Scientist: A cysteine sits in a surface loop of this 16S rRNA methyltransferase, just past the end of a helix, and a nanobody is modelled against it.

The target sequence is: MNEHYFSQNPEVEHDFHEIVVELRGRKYIFLTDAGVFSRKRIDRGTELLIKAMQIKLSDKVLDMGCGYGPIGIVAADLALEGQVVMVDINQRAVELAKENLERNCITNARVILSDGFSNVEDKDFDVILMNPPFRAGKKVVYPLIEKSREHLKPGGLLYTVCRTRQGAKSLAKKIEKVFGEVDEVDKGSGYRVYCGIKR

The starting nanobody is: EVQLVESGGGLVQPGGSLTLSCAASGFTLSTFVTAWYRQAPGKKRELVAGITRKGGTYYMDSVKGRFTISRDNAKNSVYLQMNSLRAEDTAVYYCATPYEDPDKFEKVWGQGTLVTVSS

Modelled complex:
């Protein structure tokens, strides 16, 4: 594993760990880092989103805030004849996601350093996926929801996941305001997955 | 010009063996992960095996122990040795890398090579 520059909190040491997990019928091996994400297992919100997301074989997919890459990597396997763009503001996350693409032999995804949509020029995504961190807050998350609609094809989908007790109802209301409707497509382990459709 | 060319497909009896090759031109294959995929008629394309830049390998469960992926850097080629072939291995086999045209986001696919396993 390459040593990379520190996150925005340089006192956090690297604590590399491997997660071996089966998702959507395939085994994956993810390298993780304590300065980025969970240490021993895939985040339960991420797992629920992966379970619930509907990705077609030729879809163009965006993974917004990809972290070490689990959502985008699984999406790339599902959209094998399509492509996945994975983005994160954290350089350490971008480097880790690139390593995880290689570890899992993903050939149809790329990882870009981006502050939200700042380096995402495409406006023809079929699906946008996000598991926004709770600490990001409404001032960060709600503009991402708005911009997501602008970057989707007509008929395109936004999937997001949120903890039930950390603003899930407010998030659903925001998606409904932006998209005109919202579906709760799964729940479990204290999380809910919402889907908005661009008409 | 960037190309991937698969070869080595053919008709083989159950229990037989076949070696597929994937030759790259226009770029150095060992600077990317290379993966073999297969697609049976009416089925979706699926990952079969992969080899990383540093030589680490991956196999889907149904081919593990029967298939071996390898790379020859001098020939700029990746190979898939397929042993103990079964009828369900019948498919068009493709190799791929994550190469992108700098002006557009496109994955490089070869044309594929047909493997038929039948009596």
């Amino acid at each position: 594993m390459n040593e990379h520059y520190f996150s925005q909190n340089p006192e956090v040491e690297h604590d590399f760990h491997e997660i071996v997990v089966e998702l959507r019928g395939r085994k994956y091996i993810f390298l993780t880092d304590a300065g980025v994400f969970s240490r021993k297992r895939i985040d339960r919100g991420t797992e629920l989103l992966i379970k619930a997301m509907q990705i077609k074989l030729s879809d163009k997919v965006l993974d917004m805030g990809c972290g070490y890459g689990p959502i985008g990597i699984v999406a790339a396997d599902l959209a094998l004849e399509g492509q996945v763009v994975m983005v994160d503001i954290n350089q350490r996350a971008v480097e880790l996601a690139k390593e995880n693409l290689e570890r899992n032999c993903i050939t149809n995804a790329r990882v870009i350093l981006s502050d939200g949509f700042s380096n995402v020029e495409d406006k023809d995504f079929d699906v946008i996926l996000m598991n926004p961190p709770f600490r990001a807050g409404k001032k960060v998350v709600y503009p991402l929801i708005e911009k997501s609609r602008e970057h989707l094809k007509p008929g395109g989908l936004l999937y997001t996941v949120c903890r039930t007790r950390q603003g899930a109802k407010s998030l659903a209301k925001k998606i409904e305001k932006v998209f005109g409707e919202v579906d709760e497509v799964d729940k479990g382990s204290g999380y809910r997955v919402y889907c908005g459709i661009k008409r | 010009e960037v190309q991937l060319v698969e070869s080595g497909g053919g008709l083989v009896q159950p229990g037989g063996s076949l070696t597929l090759s994937c030759a790259a031109s226009g770029f150095t294959l060992s600077t990317f992960v290379t993966a073999w995929y297969r697609q049976a008629p009416g089925k979706k394309r699926e990952l079969v095996a992969g080899i990383t830049r540093k030589g680490g390998t991956y196999y889907m469960d149904s081919v593990k122990g029967r298939f071996t992926i390898s790379r020859d850097n001098a020939k700029n080629s990746v190979y898939l040795q397929m042993n103990s072939l079964r009828a369900e291995d019948t498919a068009v086999y493709y190799c791929a890398t994550p190469y992108e045209d700098p002006d557009k986001f496109e994955k490089v696919w070869g044309q594929g090579t047909l493997v038929t396993v039948s009596s």

Numbering straight along each chain, with no antibody scheme, how do the two meet?

Colleague: The structures and the effects on binding are all computed, not measured, so either may be mistaken. That cysteine, the target's C105, lies against the binder's V33 and Y58. In CDR2, T52 and R53 meet E102 on the target helix, while framework residues Y37 and R45 rest on the target's L80. From CDR3, P98 and K107 contact the target's T107, E100 pairs with its R110, and F105 lies across its Q83, A109 and R110.

Scientist: What does Y58L do in CDR2?

Colleague: It is predicted to boost binding greatly, and this variant becomes the reference, the design that further edits build on and are compared with. Tyrosine contacts the target's C105, whereas leucine reaches both N104 and C105, and the binder's M60 gains contact with the target's R26. A smaller, branched hydrophobic side chain probably lets this face settle more snugly.

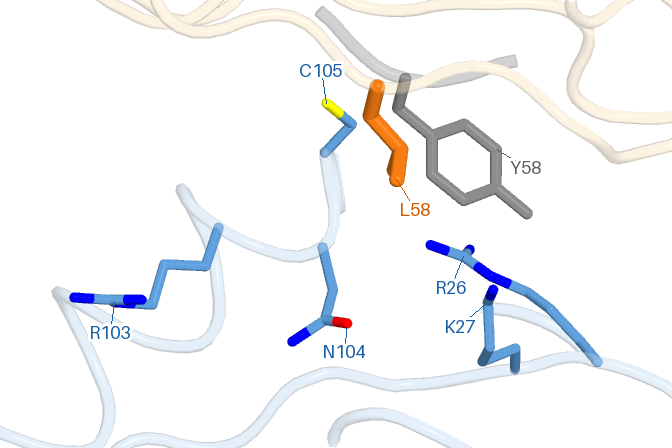
Y58L is shown with the old side chain in gray, the new one in orange, and target residues R26, K27, R103, N104 and C105 in blue. Throughout, dashed lines are the polar contacts of just the one model drawn; the discussion ignores those that don't recur across predictions.

Scientist: And T97H, at the start of CDR3?

Colleague: Predicted affinity is lower, so T97 stays. Threonine and histidine both only graze the target's T107, so the contacts don't explain the loss. The ring may be awkward to accommodate at the base of the loop.

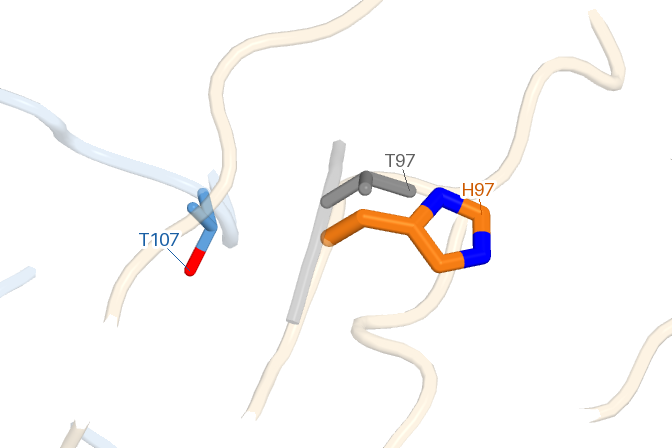
T97H is shown beside the target's T107.

Scientist: How does K104R fare, further along CDR3?

Colleague: It is expected to help, and it joins Y58L in the reference. Neither lysine nor arginine keeps a lasting contact with the target, and both are positively charged. An effect on the loop's shape is possible, but the contacts offer no explanation.

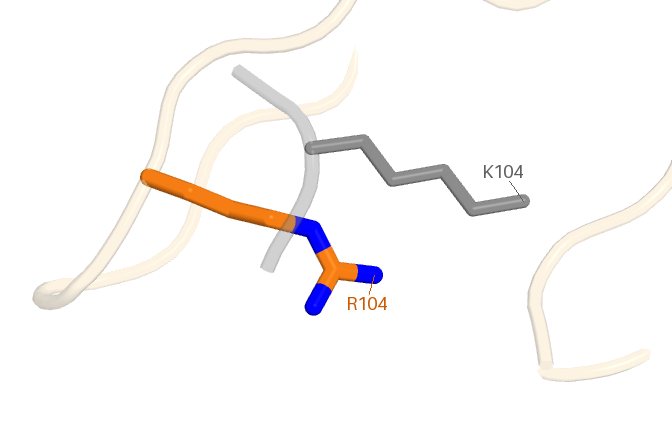
K104R is shown with the old binder laid onto the new pose and no target residue near enough to draw.

Scientist: What about R53H in CDR2?

Colleague: It is predicted to be harmless but no improvement, so the reference keeps R53. Arginine lies against the target's E102, forming a salt bridge and a backbone hydrogen bond. Histidine preserves the contact and the backbone bond while trading the salt bridge for another hydrogen bond, apparently an even exchange.

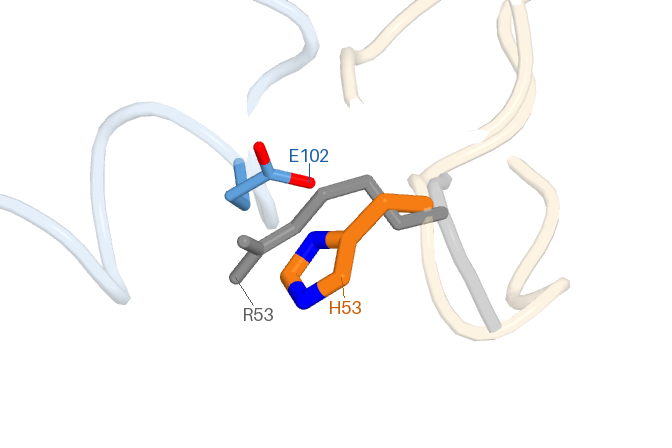
R53H is shown with the target's E102.

Scientist: F105Y adds a hydroxyl to a CDR3 ring. What follows?

Colleague: That is expected to hurt, and F105 is retained. In the reference, phenylalanine covers the target's N108, A109 and R110, but tyrosine holds no stable contact with the target. A likely reading is that the hydroxyl finds neither room nor a partner there and displaces the whole ring.

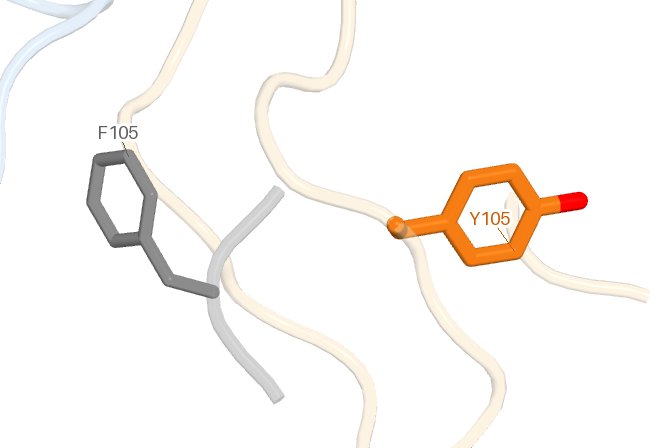
F105Y is shown with the old binder overlaid on the new pose and no target residue within drawing range.

Scientist: Staying in CDR3, what comes of K107T?

Colleague: Predicted affinity is higher, and the edit is carried forward. Lysine touches the target's T107 and N108 and hydrogen-bonds to its T107 and the backbone of its L80. The new threonine sits against the target's T107 and bonds to that residue's backbone. Elsewhere, the binder's F105 gains contact and a backbone hydrogen bond with the target's Q83, and V33 reaches the target's E102, although Y37 loses its hydrogen bond to the target's T107. The shorter side chain seems to allow a closer fit that outweighs the lost bonds.

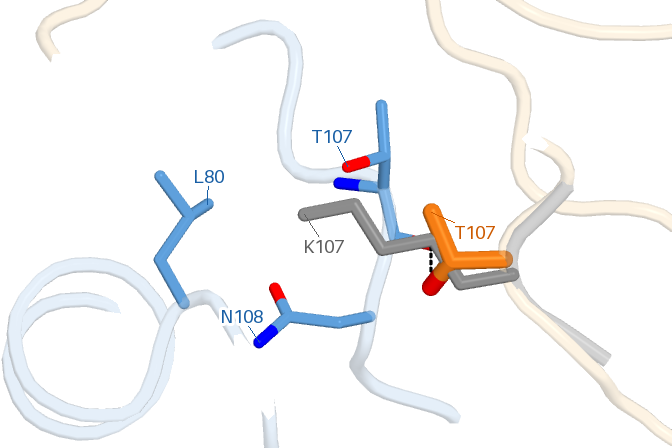
The binder's K107T is shown with target residues L80, T107 and N108.

Scientist: Does T52V in CDR2 change anything?

Colleague: Predicted affinity is about the same, and the reference stands. Valine has much the same shape as threonine and likewise leans on the target's E102, which suggests the hydroxyl is dispensable. The binder's L47 picks up contact with the target's C105, with no evident benefit.

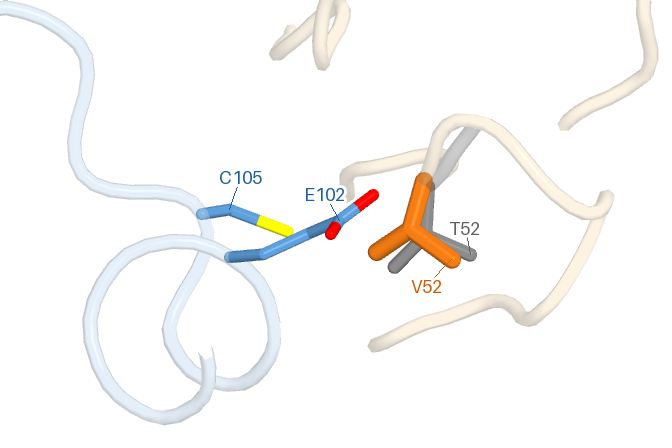
T52V is shown with the target's E102 and C105.

Scientist: What happens with A35D in CDR1?

Colleague: It is predicted to be very harmful, so alanine remains. A35 lightly brushes the target's C105 and T107, but with aspartate the binder cannot be placed reliably, leaving no new contacts to interpret. Plausibly, a charge in this tight spot would have to shed its water without gaining a partner.

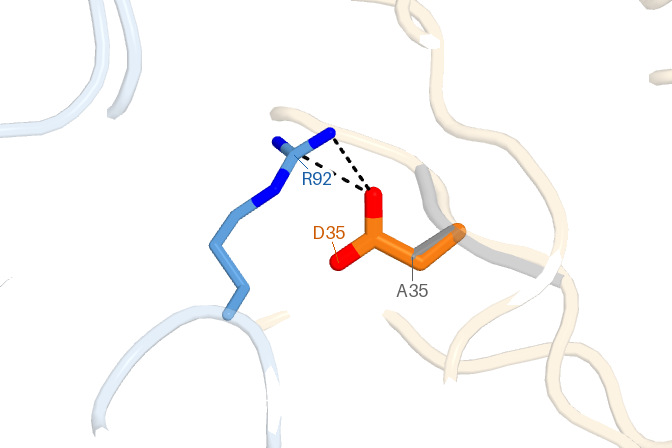
A35D is shown with the old binder laid onto the new pose and the target's R92 drawn.

Scientist: Back in CDR3, how about F105N?

Colleague: This variant is predicted to diminish binding and is set aside. Phenylalanine now spans the target's Q83, N108, A109 and R110, with a backbone hydrogen bond to Q83. Asparagine keeps only the contact with R110. Taken with tyrosine, this suggests that the patch suits a broad, wholly nonpolar ring, which can lie against the carbon portions of even polar residues.

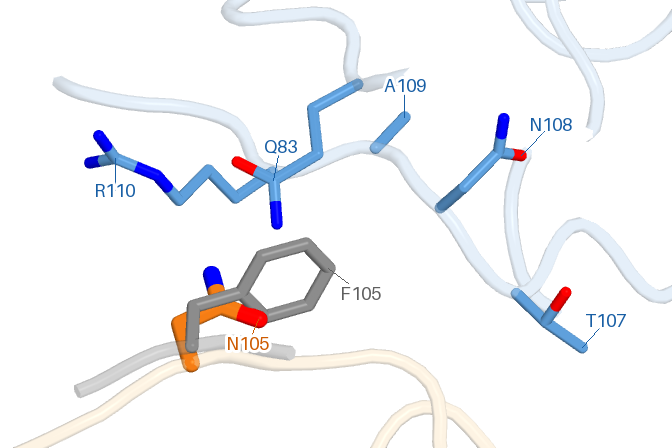
F105N is shown with target residues Q83, T107, N108, A109 and R110.

Scientist: And G50S, in CDR2?

Colleague: Predicted affinity is far lower, so G50 stays. Glycine scarcely reaches the target's C105, while serine presses directly against it. However, the binder's V33 loses the target's E102 and C105, and R53 no longer lies closely against E102. Y37 regains its hydrogen bond to the target's T107, which evidently doesn't compensate. Even a small side chain here appears to wedge the surfaces apart.

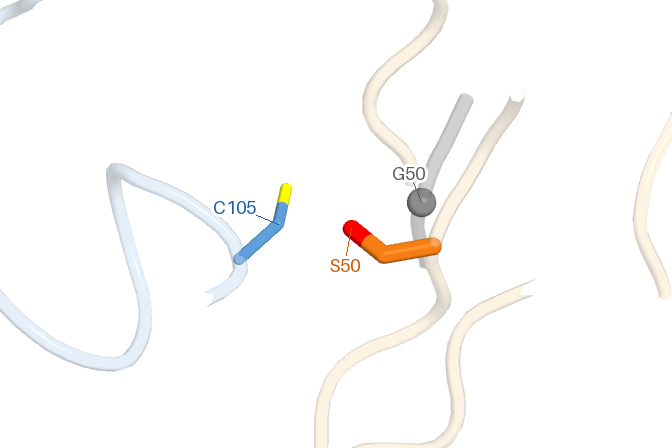
G50S is shown next to the target's C105.

Scientist: What does T52R do in the same loop?

Colleague: It is expected to be neutral and isn't adopted. Where threonine simply touches the target's E102, arginine contacts E102 and R103 and hydrogen-bonds to the backbone of both. The bond from the binder's Y37 to the target's T107 also returns. Perhaps the cost of ordering a long, flexible side chain cancels those gains.

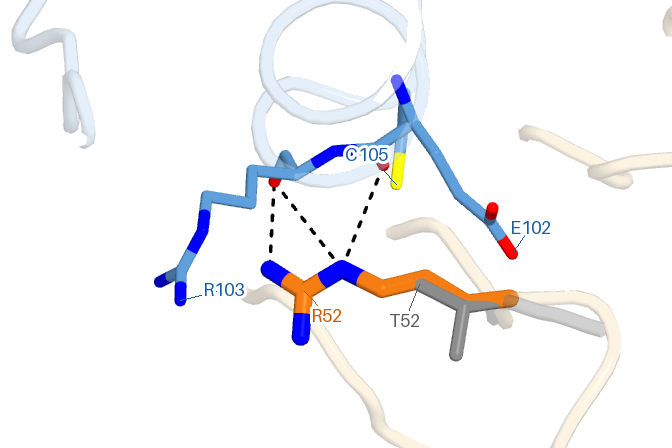
T52R is shown with the target's E102, R103 and C105.

Scientist: How does K54Y, also in CDR2, compare?

Colleague: Predicted binding hardly moves, so K54 is kept. Lysine skims the target's E102, and tyrosine makes similarly faint contact with its E99. The position seems too peripheral for either the charge or the ring to count.

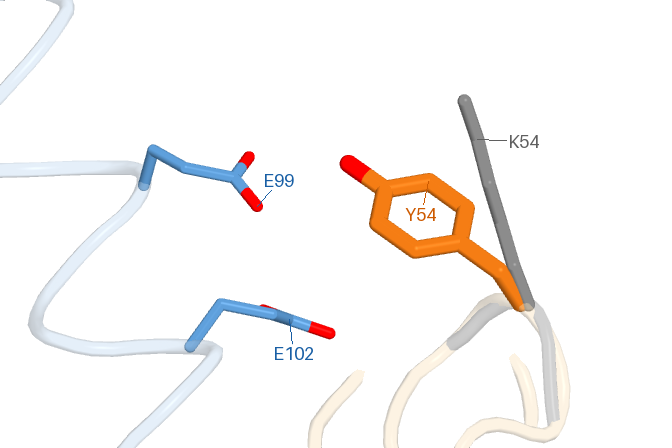
K54Y is shown with the target's E99 and E102.

Scientist: And R53K, next door?

Colleague: That is predicted to be harmless, with no gain, and the reference is unchanged. Lysine loses the salt bridge to the target's E102 but keeps the close contact and the backbone hydrogen bond. Histidine keeps those too, so they probably matter more than the charge pairing.

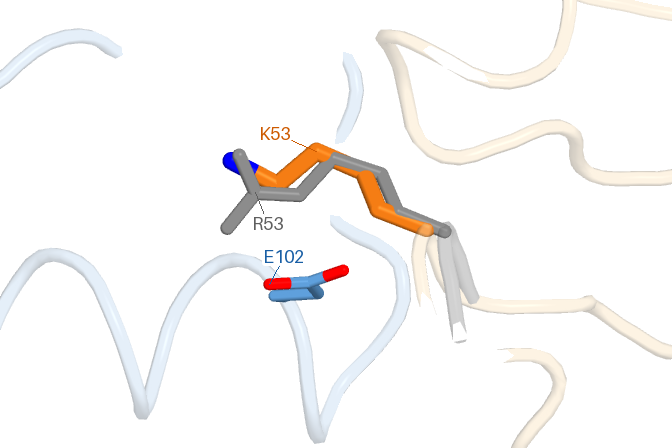
R53K is shown beside the target's E102.

Scientist: E106I removes a charge from CDR3. What is the effect?

Colleague: It is expected neither to help nor to hurt, so E106 stays. Glutamate only just reaches the target's Q83, and isoleucine has marginal contact with the target's Q83 and T107. The binder's V33 slips off the target's E102 at no apparent net cost.

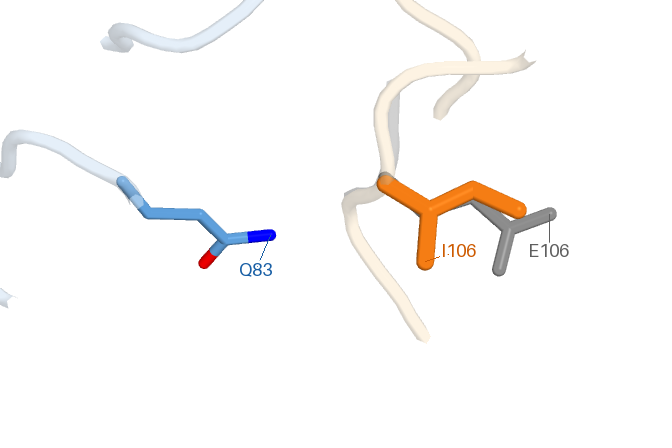
E106I is shown with the target's Q83.

Scientist: What about E106L?

Colleague: Predicted affinity is again level with the reference, which keeps its glutamate. Leucine likewise grazes the target's Q83, and V33 again loses the target's E102. Neither hydrophobic replacement seems to bury enough surface to matter.

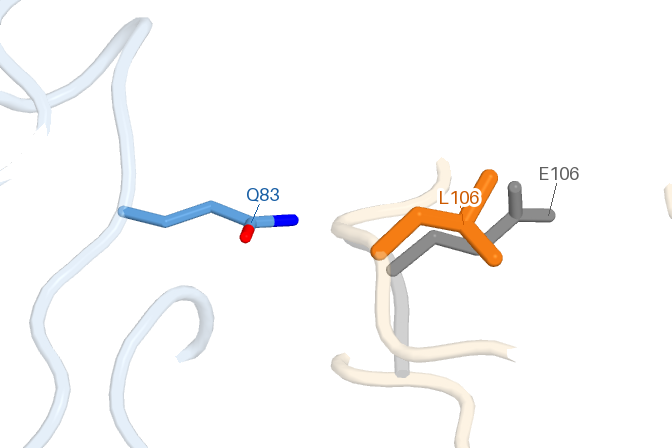
E106L is shown with the target's Q83.

Scientist: Which variant comes out best overall?

Colleague: The one carrying Y58L/K104R/K107T. Its predicted affinity is far higher than the starting design's, and its interface is modelled with confidence.

Its sequence is: EVQLVESGGGLVQPGGSLTLSCAASGFTLSTFVTAWYRQAPGKKRELVAGITRKGGTLYMDSVKGRFTISRDNAKNSVYLQMNSLRAEDTAVYYCATPYEDPDRFETVWGQGTLVTVSS

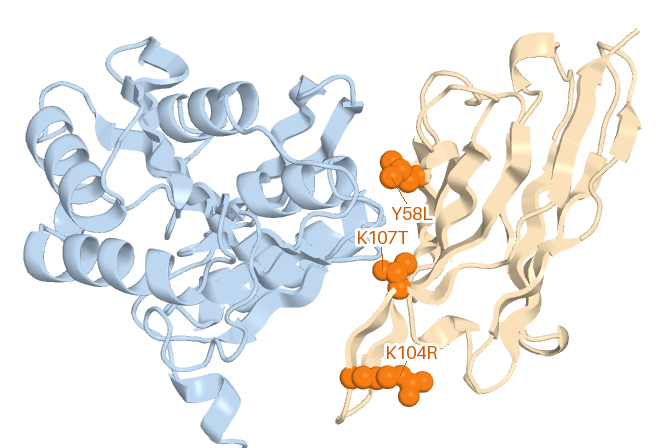
The whole final complex is shown with the target in pale blue, the binder in pale orange, and the side chains changed by Y58L/K104R/K107T as orange spheres.

Scientist: So what does this target want from a binder?

Colleague: The predictions favor a close, largely nonpolar fit around the target's C105, made by the binder's V33 and L58, with tiny residues at 35 and 50. In CDR3 they favor phenylalanine at 105 over the target's Q83 and N108 to R110, and threonine at 107, alongside P98, against the target's T107. Arginine is preferred to lysine at binder position 104, for reasons that remain unclear.

The framework also takes part, though no variant tests it: Y37, R45 and W109 gather around the target's L80, M60 meets its R26, and D61 forms a salt bridge with its K27. Binder positions 52 and 53 accept several side chains that stay in contact with the target's E102, and the peripheral 54 and 106 are tolerant too.

In the binder, the predictions argue against aspartate at 35 and serine at 50 most strongly, and also against histidine at 97 and tyrosine or asparagine at 105. They favor side chains that let their neighbors sit close to the target, since an added contact alone is no guarantee of higher predicted affinity.